How does a protein grip a surface that offers little grease? This site on translation initiation factor IF-3 from Chitinophagaceae is rich in amides and charged side chains, groups that are already comfortable in water. A binder has to offer them something as good as the water it displaces.

The target sequence: MTAPQNPGGGFSRPPGNNPRPPFSGPRRDGFRGKLPPRKEPEHRINNLIRSPQVRLVGDNVEVGIYSIQEAIRLSQEQGLDLVEISPNVDPPVCKIIDYNKFLYDKKKKEKEKKRKNF

The starting nanobody: DVQLVESGGGSVQAGGSLRLSCAASGRTLSNYRMAWFRQAPGKEREFVVAIFWKNGRTSYADSVKGRFTISVDNAKDTVYLQMNSLKPEDTAVYYCAAREVIAGRGGDYDYWGLGTQVTVSS

Backbone model:
């Protein structure tokens, strides 16, 4: 009958895999060439943090060691993210901050370094 | 779900001001973090400012601190962005975005408006 259901999709492939990248990935079908880049966060945040305890730092918390569950709850109360800043220490150091602002600040510093080094 | 409609964009000369609005509908927003992002031609979309609806806590990109102010109006389910002392580098399409604050999620905004153009000429 008709072509596959996604005639406008360009990569229209078999039906059933139309969901806008399902979280298992639309397929890790790299052989299709033009799949969107992998979207891993640069830092572990919230439930991606694997340690059962974290050290919270920053001006908006009482500095100390917290269970991961309590640290996440504190971040939710503030409407912010629990972000693992220093993963290579035990317990890892985390902040409760706006992750998008953190990424913005980090990217801005990297661009400034490149400009000054040339 | 949540629908976001931006308005208030336009053209101004450097040093001028604009106020953007983002009307939100579809759900109670008390547990939502609302944000503005912007994208200039040929550049990546970048964070501008966010506010948590419930407690009014804000985060600003350093490039806009002191010039831009975000606020919410609970009665109108509307987020505002007051932009003062505008510069040509503020020229971009501004997008309103929303995400619910929940465990195990962060960083990604689930709801986006279509954007409103802001143009600042020197």
């Amino acid at each position: 009958m008709t072509a596959p259901q996604n005639p406008g999709g360009g990569f229209s492939r078999p039906p059933g895999n139309n969901p806008r990248p399902p979280f298992s990935g639309p397929r890790r079908d790299g052989f299709r060439g033009k799949l969107p880049p992998r979207k891993e966060p640069e830092h572990r945040i919230n439930n991606l943090i694997r340690s059962p305890q974290v050290r919270l730092v920053g001006d908006n918390v009482e500095v100390g060691i917290y269970s991961i569950q309590e640290a996440i709850r504190l971040s939710q109360e503030q409407g912010l993210d629990l972000v693992e800043i220093s993963p290579n220490v035990d317990p890892p150091v985390c902040k409760i901050i706006d992750y998008n602002k953190f990424l913005y600040d980090k990217k801005k510093k990297e661009k400034e370094k490149k400009r000054k080094n040339f | 779900d949540v629908q976001l409609v931006e308005s208030g964009g336009g053209s101004v000369q450097a040093g001028g001001s604009l106020r953007l609005s983002c009307a939100a509908s579809g759900r109670t927003l008390s547990n939502y973090r609302m944000a503005w992002f912007r994208q200039a031609p040929g550049k990546e979309r970048e964070f501008v400012v966010a506010i948590f609806w419930k407690n009014g806590r804000t985060s600003y990109a350093d490039s806009v601190k002191g010039r831009f102010t975000i606020s919410v109006d609970n009665a109108k389910d509307t987020v505002y962005l007051q932009m003062n002392s505008l510069k040509p580098e503020d020229t971009a399409v501004y997008y309103c975005a929303a995400r619910e604050v929940i465990a195990g999620r962060g960083g990604d905004y689930d709801y986006w408006g279509l954007g409103t153009q802001v143009t600042v000429s020197s």

Every structure and outcome here is computed by a model, with nothing measured at the bench. Numbering runs sequentially along each chain rather than by an antibody scheme, and residues belong to the binder unless marked as the target's.

The nanobody's framework lies against target residues 98 to 107, while its binding loops, the CDRs, reach the stretch from target Gln76 to Asp81. Each design is compared with the template, the best design so far.

What does Arg33Ile/Arg105His do? In CDR1, Arg33 forms a salt bridge with target Asp98 and a hydrogen bond to the backbone of target Gly79. In CDR3, the backbone of Arg105 bonds to target Asn46.

Result: predicted affinity decreases. Ile33 merely rests on target Gly79, and His105 only grazes the surface. The lost charge pair is a plausible cause, though either edit could contribute.

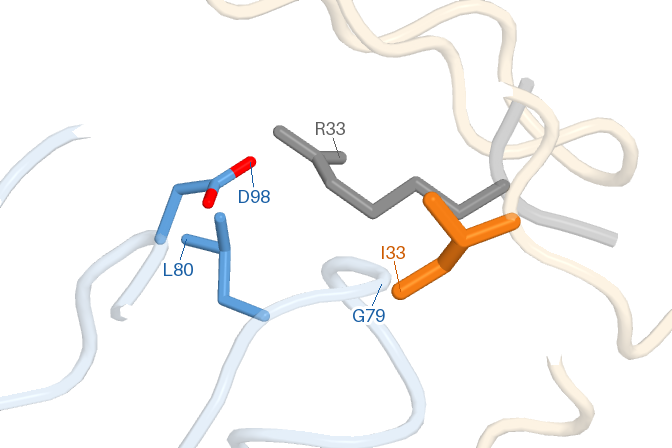
Arg33Ile near target Gly79, Leu80 and Asp98, with the old side chain gray, the new one orange and target residues blue. Here and below, any dashes link polar atoms that lie close in one sampled model; the text goes by what most predictions agree on, which may be fewer bonds.

How does Phe52Trp/Tyr109His fare? Phe52, in CDR2, lies against target Gln78 and Gly79, while Tyr109, in CDR3, brushes target Asn100.

Result: computed binding goes down sharply. The model finds no reliable binding arrangement, so there are no new contacts to explain the drop or separate the edits.

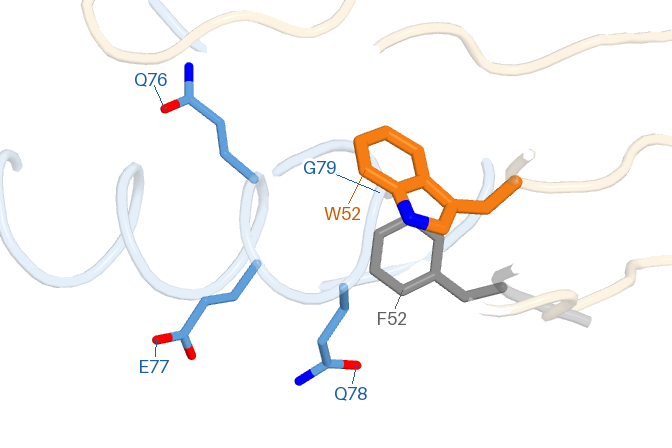
Phe52Trp beside target residues Gln76 to Gly79.

What follows from Gly106Gln? This CDR3 glycine is only faintly in touch with target Ile45 and Asn46.

Result: the edit is predicted to be tolerated. The binder shifts, Gln106 meets target Leu48, and Ser59 gains a hydrogen bond to target Asp98, all without net benefit.

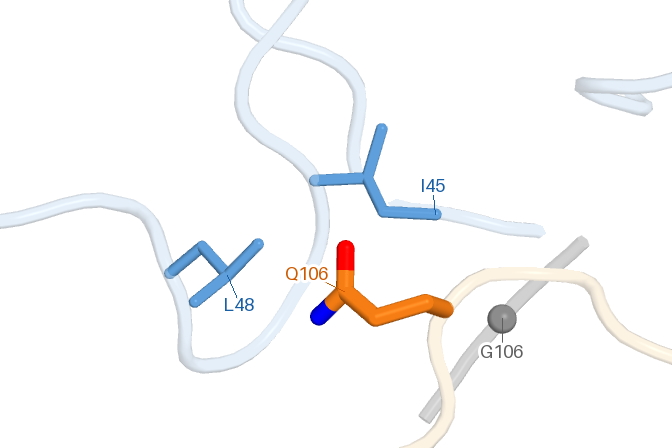
Gly106Gln near target Ile45 and Leu48, with the old binder laid onto the new pose.

What about Val101Gln/Asp108Glu, both in CDR3? Val101 sits against target Gln76 and Gly79, and Asp108 has no stable partner.

Result: predicted affinity increases, and this becomes the template. Gln101 keeps the valine's packing and adds hydrogen bonds to target Gln76 and the backbone of target Leu80. Arg33 now also bonds to that backbone and pairs with target Asp81. Glu108 only skims target Lys39, so the new amide, which can both donate and accept hydrogen bonds, is the likelier contributor.

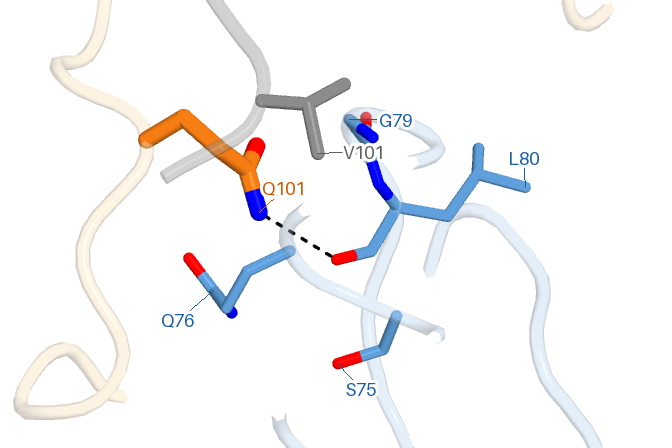
Val101Gln among target Ser75, Gln76, Gly79 and Leu80.

What happens with Ser59Trp? This small CDR2 residue nestles against target Asp98.

Result: the predicted effect is negative. Trp59 reaches target Leu80, but the binder moves. Phe47 leaves target Asp98, and the backbone of Tyr60 loses its bond to target Lys101. The large ring probably pries neighboring contacts apart.

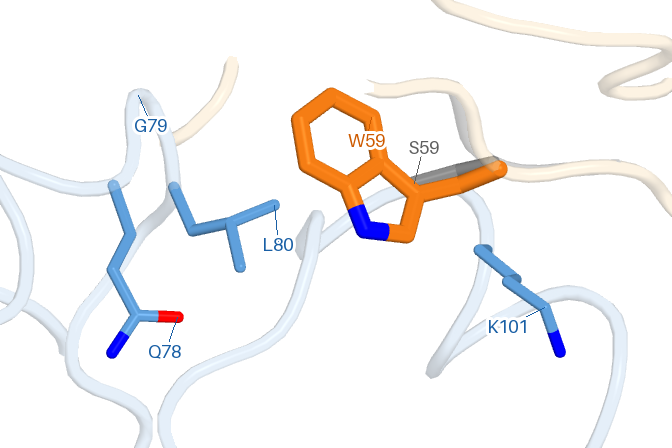
Ser59Trp near target Gln78, Gly79, Leu80 and Lys101, with the old binder laid onto the new pose.

Where does Phe52Asp/Arg105Phe lead? Phe52 covers target Gln78 and Gly79, and Arg105 bonds through its backbone to target Asn46.

Result: computed binding goes down. Phe105 finds target Leu48, but Asp52 touches only target Gly79, and Gln101 loses its hydrogen bonds as the binder shifts. A short, charged side chain may be a poor substitute for the ring, although the edits are not separated.

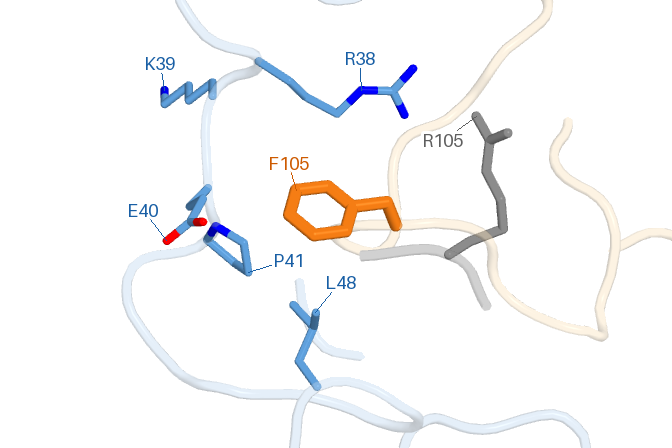
Arg105Phe near target Arg38 to Pro41 and Leu48, with the old binder laid onto the new pose.

What is the effect of Ala103Lys/Glu108Asp? Ala103, in CDR3, leans on target Gln76 and bonds through its backbone to target Asn47. Glu108 skims target Lys39.

Result: predicted affinity is essentially unchanged. Neither new residue holds a steady contact in the shifted complex. That Asp108 can return without evident cost supports Gln101 as the source of the earlier gain.

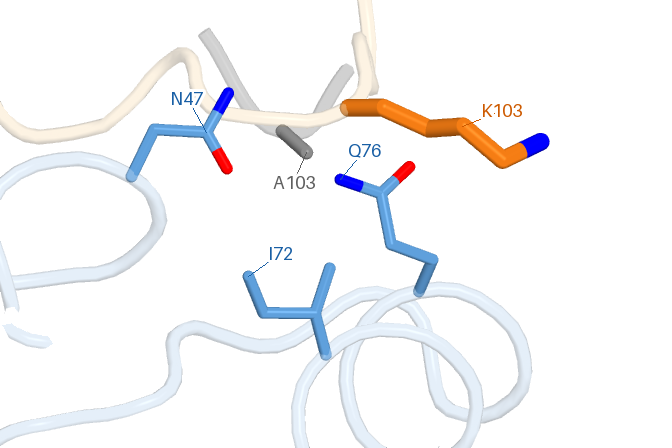
Ala103Lys near target Asn47, Ile72 and Gln76.

How does the interface respond to Gln101Tyr/Ile102Trp? Gln101 bonds to target Gln76 and Leu80, while its neighbor Ile102 hardly reaches target Gln76.

Result: the pair is predicted to be damaging. Both rings settle against target Gln76, and Tyr101 bonds to its backbone. However, the bond to target Leu80 disappears, as does the one between Arg105 and target Asn46. Extra bulk seems a poor trade for well-placed polar contacts.

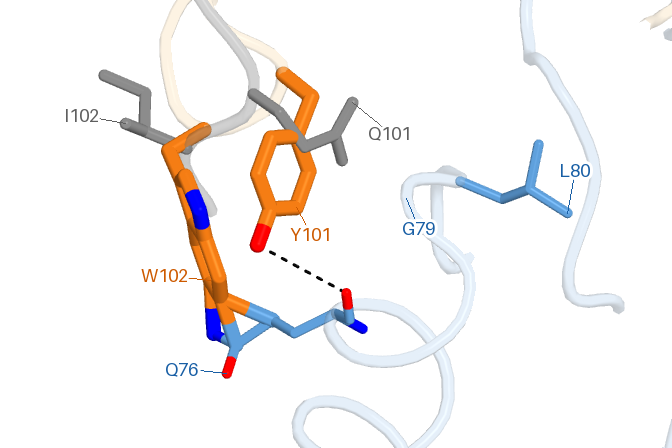
Gln101Tyr/Ile102Trp beside target Gln76, Gly79 and Leu80, with the old binder laid onto the new pose.

What comes of Ala103Leu/Asp110Glu? Ala103 contacts target Asn47 and Gln76, whereas Asp110, late in CDR3, has no lasting partner.

Result: the predicted effect is neutral. Neither replacement engages the target steadily, and Arg105 lets go of target Asn46. These loop contacts appear dispensable.

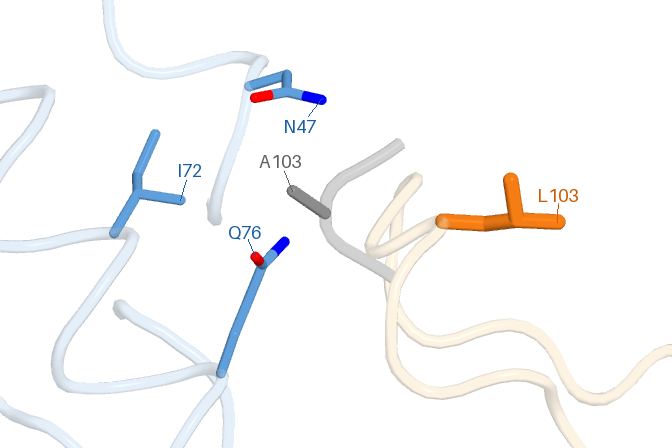
Ala103Leu near target Asn47, Ile72 and Gln76.

What does Phe52Tyr/Gly104Val bring? Phe52 rests on target Gln78 and Gly79, and Gly104, in CDR3, grazes target Asn47.

Result: computed binding holds about level. The binder shifts, with Tyr52 still on target Gly79 and Val104 still marginal. A ring of similar size can apparently serve at position 52.

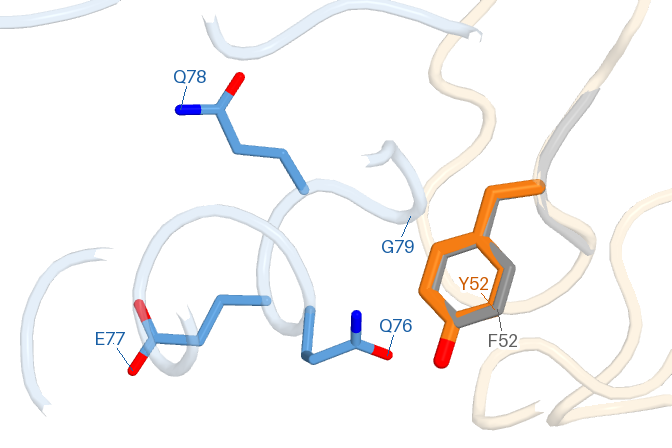
Phe52Tyr beside target Gln76 to Gly79, with the old binder laid onto the new pose.

How about Arg57Ser/Glu108Gln? Arg57, in CDR2, lies along target Gln78 and Leu80, and Glu108 lightly touches target Lys39.

Result: both edits together are predicted to be tolerated. Ser57 bonds to the backbone of target Gln78, while Phe52 slips off that residue. Gln108 stays peripheral. Neither original charge looks essential.

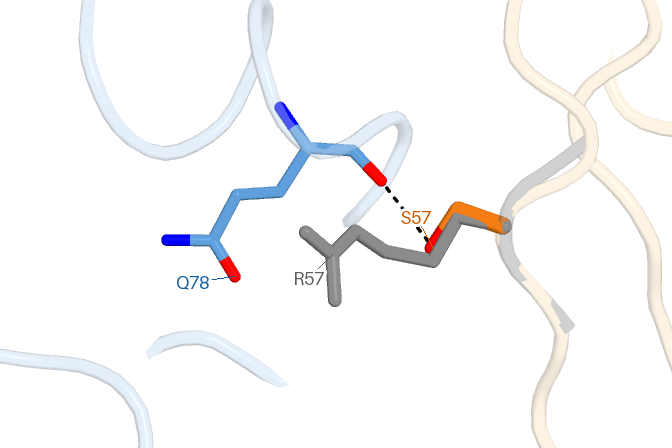
Arg57Ser beside target Gln78, with the old binder laid onto the new pose.

What does Phe52Asn do on its own? The ring being replaced spans target Gln78 and Gly79.

Result: predicted affinity decreases. Asn52 retains only target Gly79, and both Gln101 and Ala103 lose their packing on target Gln76. The ring probably helps seat the binder so that CDR3 can make its own contacts.

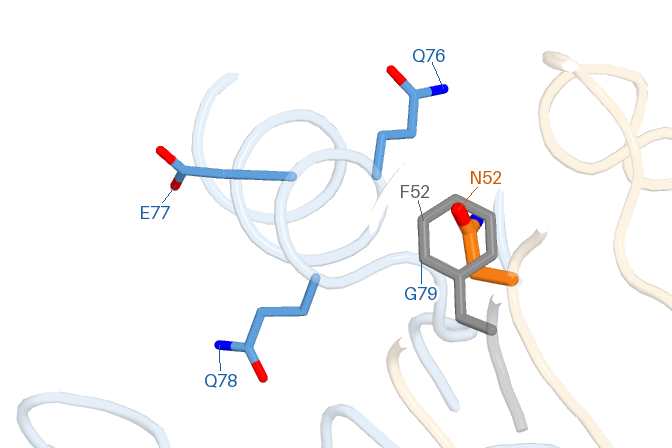
Phe52Asn beside target Gln76 to Gly79.

How does Phe52Tyr/Gln101Val compare? Phe52 contacts target Gln78 and Gly79, and Gln101 links target Gln76 to the backbone of target Leu80.

Result: the predicted effect is negative. Tyr52 keeps the ring's contacts, but Val101 touches only target Gly79, and Arg33 loses target Leu80 and Asp81. Since Tyr52 is tolerated in another pairing, removing the glutamine is the likelier cause.

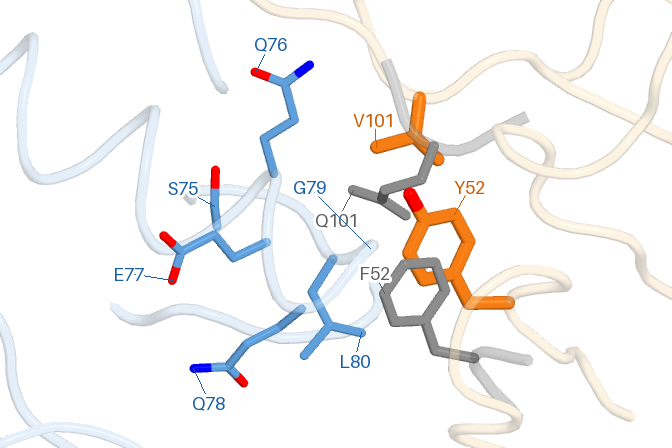
Phe52Tyr/Gln101Val along target Ser75 to Leu80.

What happens with Arg57Ile? The arginine rests on target Gln78 and Leu80.

Result: the edit is predicted to be advantageous, and it joins the template. Ile57 keeps only the contact with target Gln78, so the contacts alone do not explain the gain. A compact, branched hydrocarbon may cover this spot at less cost than a flexible, charged chain, while offering more surface than serine.

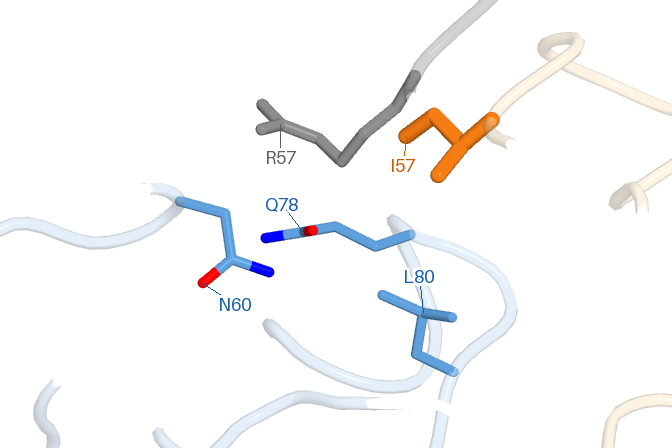
Arg57Ile near target Asn60, Gln78 and Leu80.

And Phe52Thr? In this template, Phe52 still sits over target Gln78 and Gly79.

Result: computed binding goes down. Thr52 gains a hydrogen bond to the backbone of target Gln78, but the binder shifts and Arg33 loses its bonds to the backbones of target Gly79 and Leu80. As with asparagine, a small polar group seems unable to replace the ring's support.

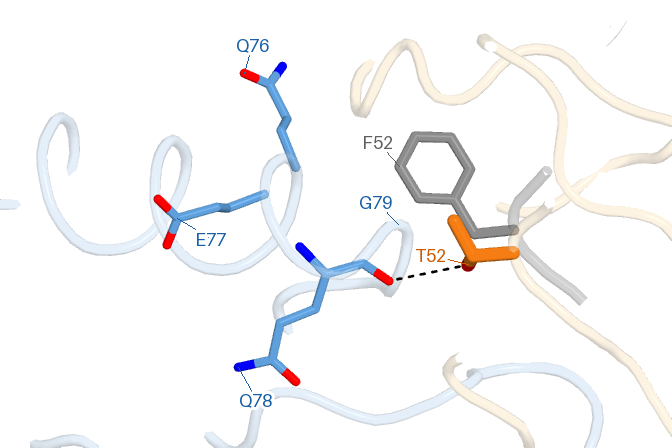
Phe52Thr beside target Gln76 to Gly79.

What is the outcome of Gly104Ser/Gly107His, both in CDR3? Gly104 brushes target Asn47, and the backbone of Gly107 bonds to target Asn100.

Result: predicted affinity increases, and both edits enter the template. His107 keeps the backbone bond and lays its ring against target Pro41 and Tyr99, surfaces well suited to a flat side chain. Ser104 remains marginal, so the histidine probably matters more, though it is not tried alone.

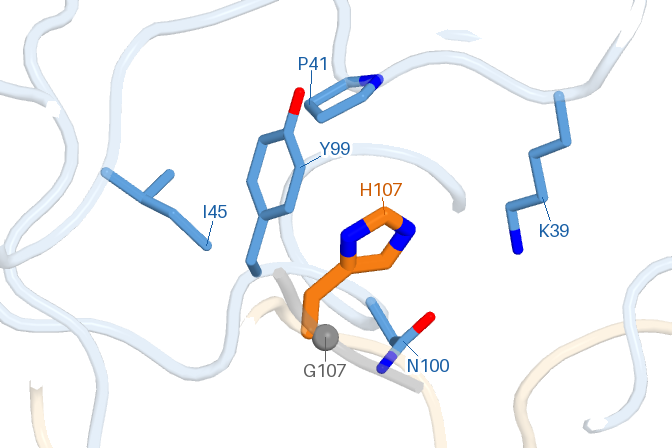
Gly107His among target Lys39, Pro41, Ile45, Tyr99 and Asn100.

What does Tyr109Asp change? The tyrosine makes only glancing contact with target Asp98 and Asn100.

Result: predicted affinity decreases steeply. Asp109 has no steady partner, the binder shifts, and Arg33 loses target Leu80. The tyrosine's slight contacts cannot account for so large a drop. Its ring may brace CDR3, which would also fit the sharp fall in the design containing His109.

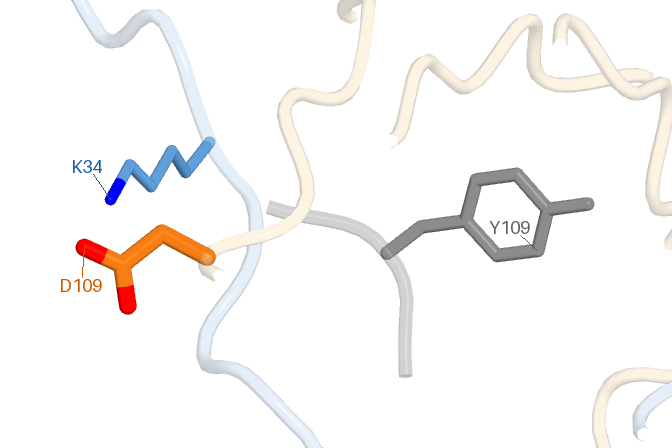
Tyr109Asp and target Lys34, with the old binder laid onto the new pose.

The best design overall carries Arg57Ile/Val101Gln/Gly104Ser/Gly107His/Asp108Glu. It is predicted to bind far better than the starting nanobody, with a confidently modelled interface.

Its sequence: DVQLVESGGGSVQAGGSLRLSCAASGRTLSNYRMAWFRQAPGKEREFVVAIFWKNGITSYADSVKGRFTISVDNAKDTVYLQMNSLKPEDTAVYYCAAREQIASRGHEYDYWGLGTQVTVSS

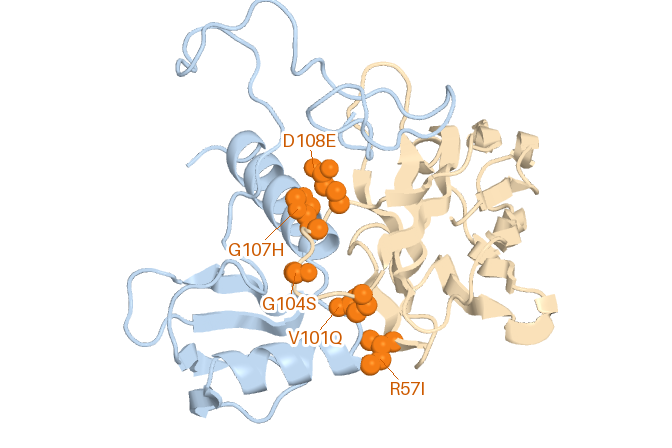
The final complex, with the target pale blue, the binder pale orange and side chains that differ from the start as orange spheres.

So what does this target want? The predictions favor a polar network around target Gln76 to Asp81. Arg33 bonds to the exposed backbone and pairs with target Asp81 and Asp98, while Gln101 links target Gln76 and Leu80. Around that network they favor shaped packing: a phenylalanine-sized ring at 52, isoleucine at 57, and probably histidine at 107 against target Pro41 and Tyr99. Framework contacts, such as Phe47 on target Asp98, Asn100 and Lys101, complete the modelled interface but are untested by edits.

The predictions also favor keeping position 59 small and retaining Tyr109, despite how little it touches. Positions 103, 106 and 108 look forgiving. The edits to avoid are small polar residues at 52, tryptophan at 59, aspartate at 109, and probably anything that breaks the hydrogen bonds of Arg33 and Gln101.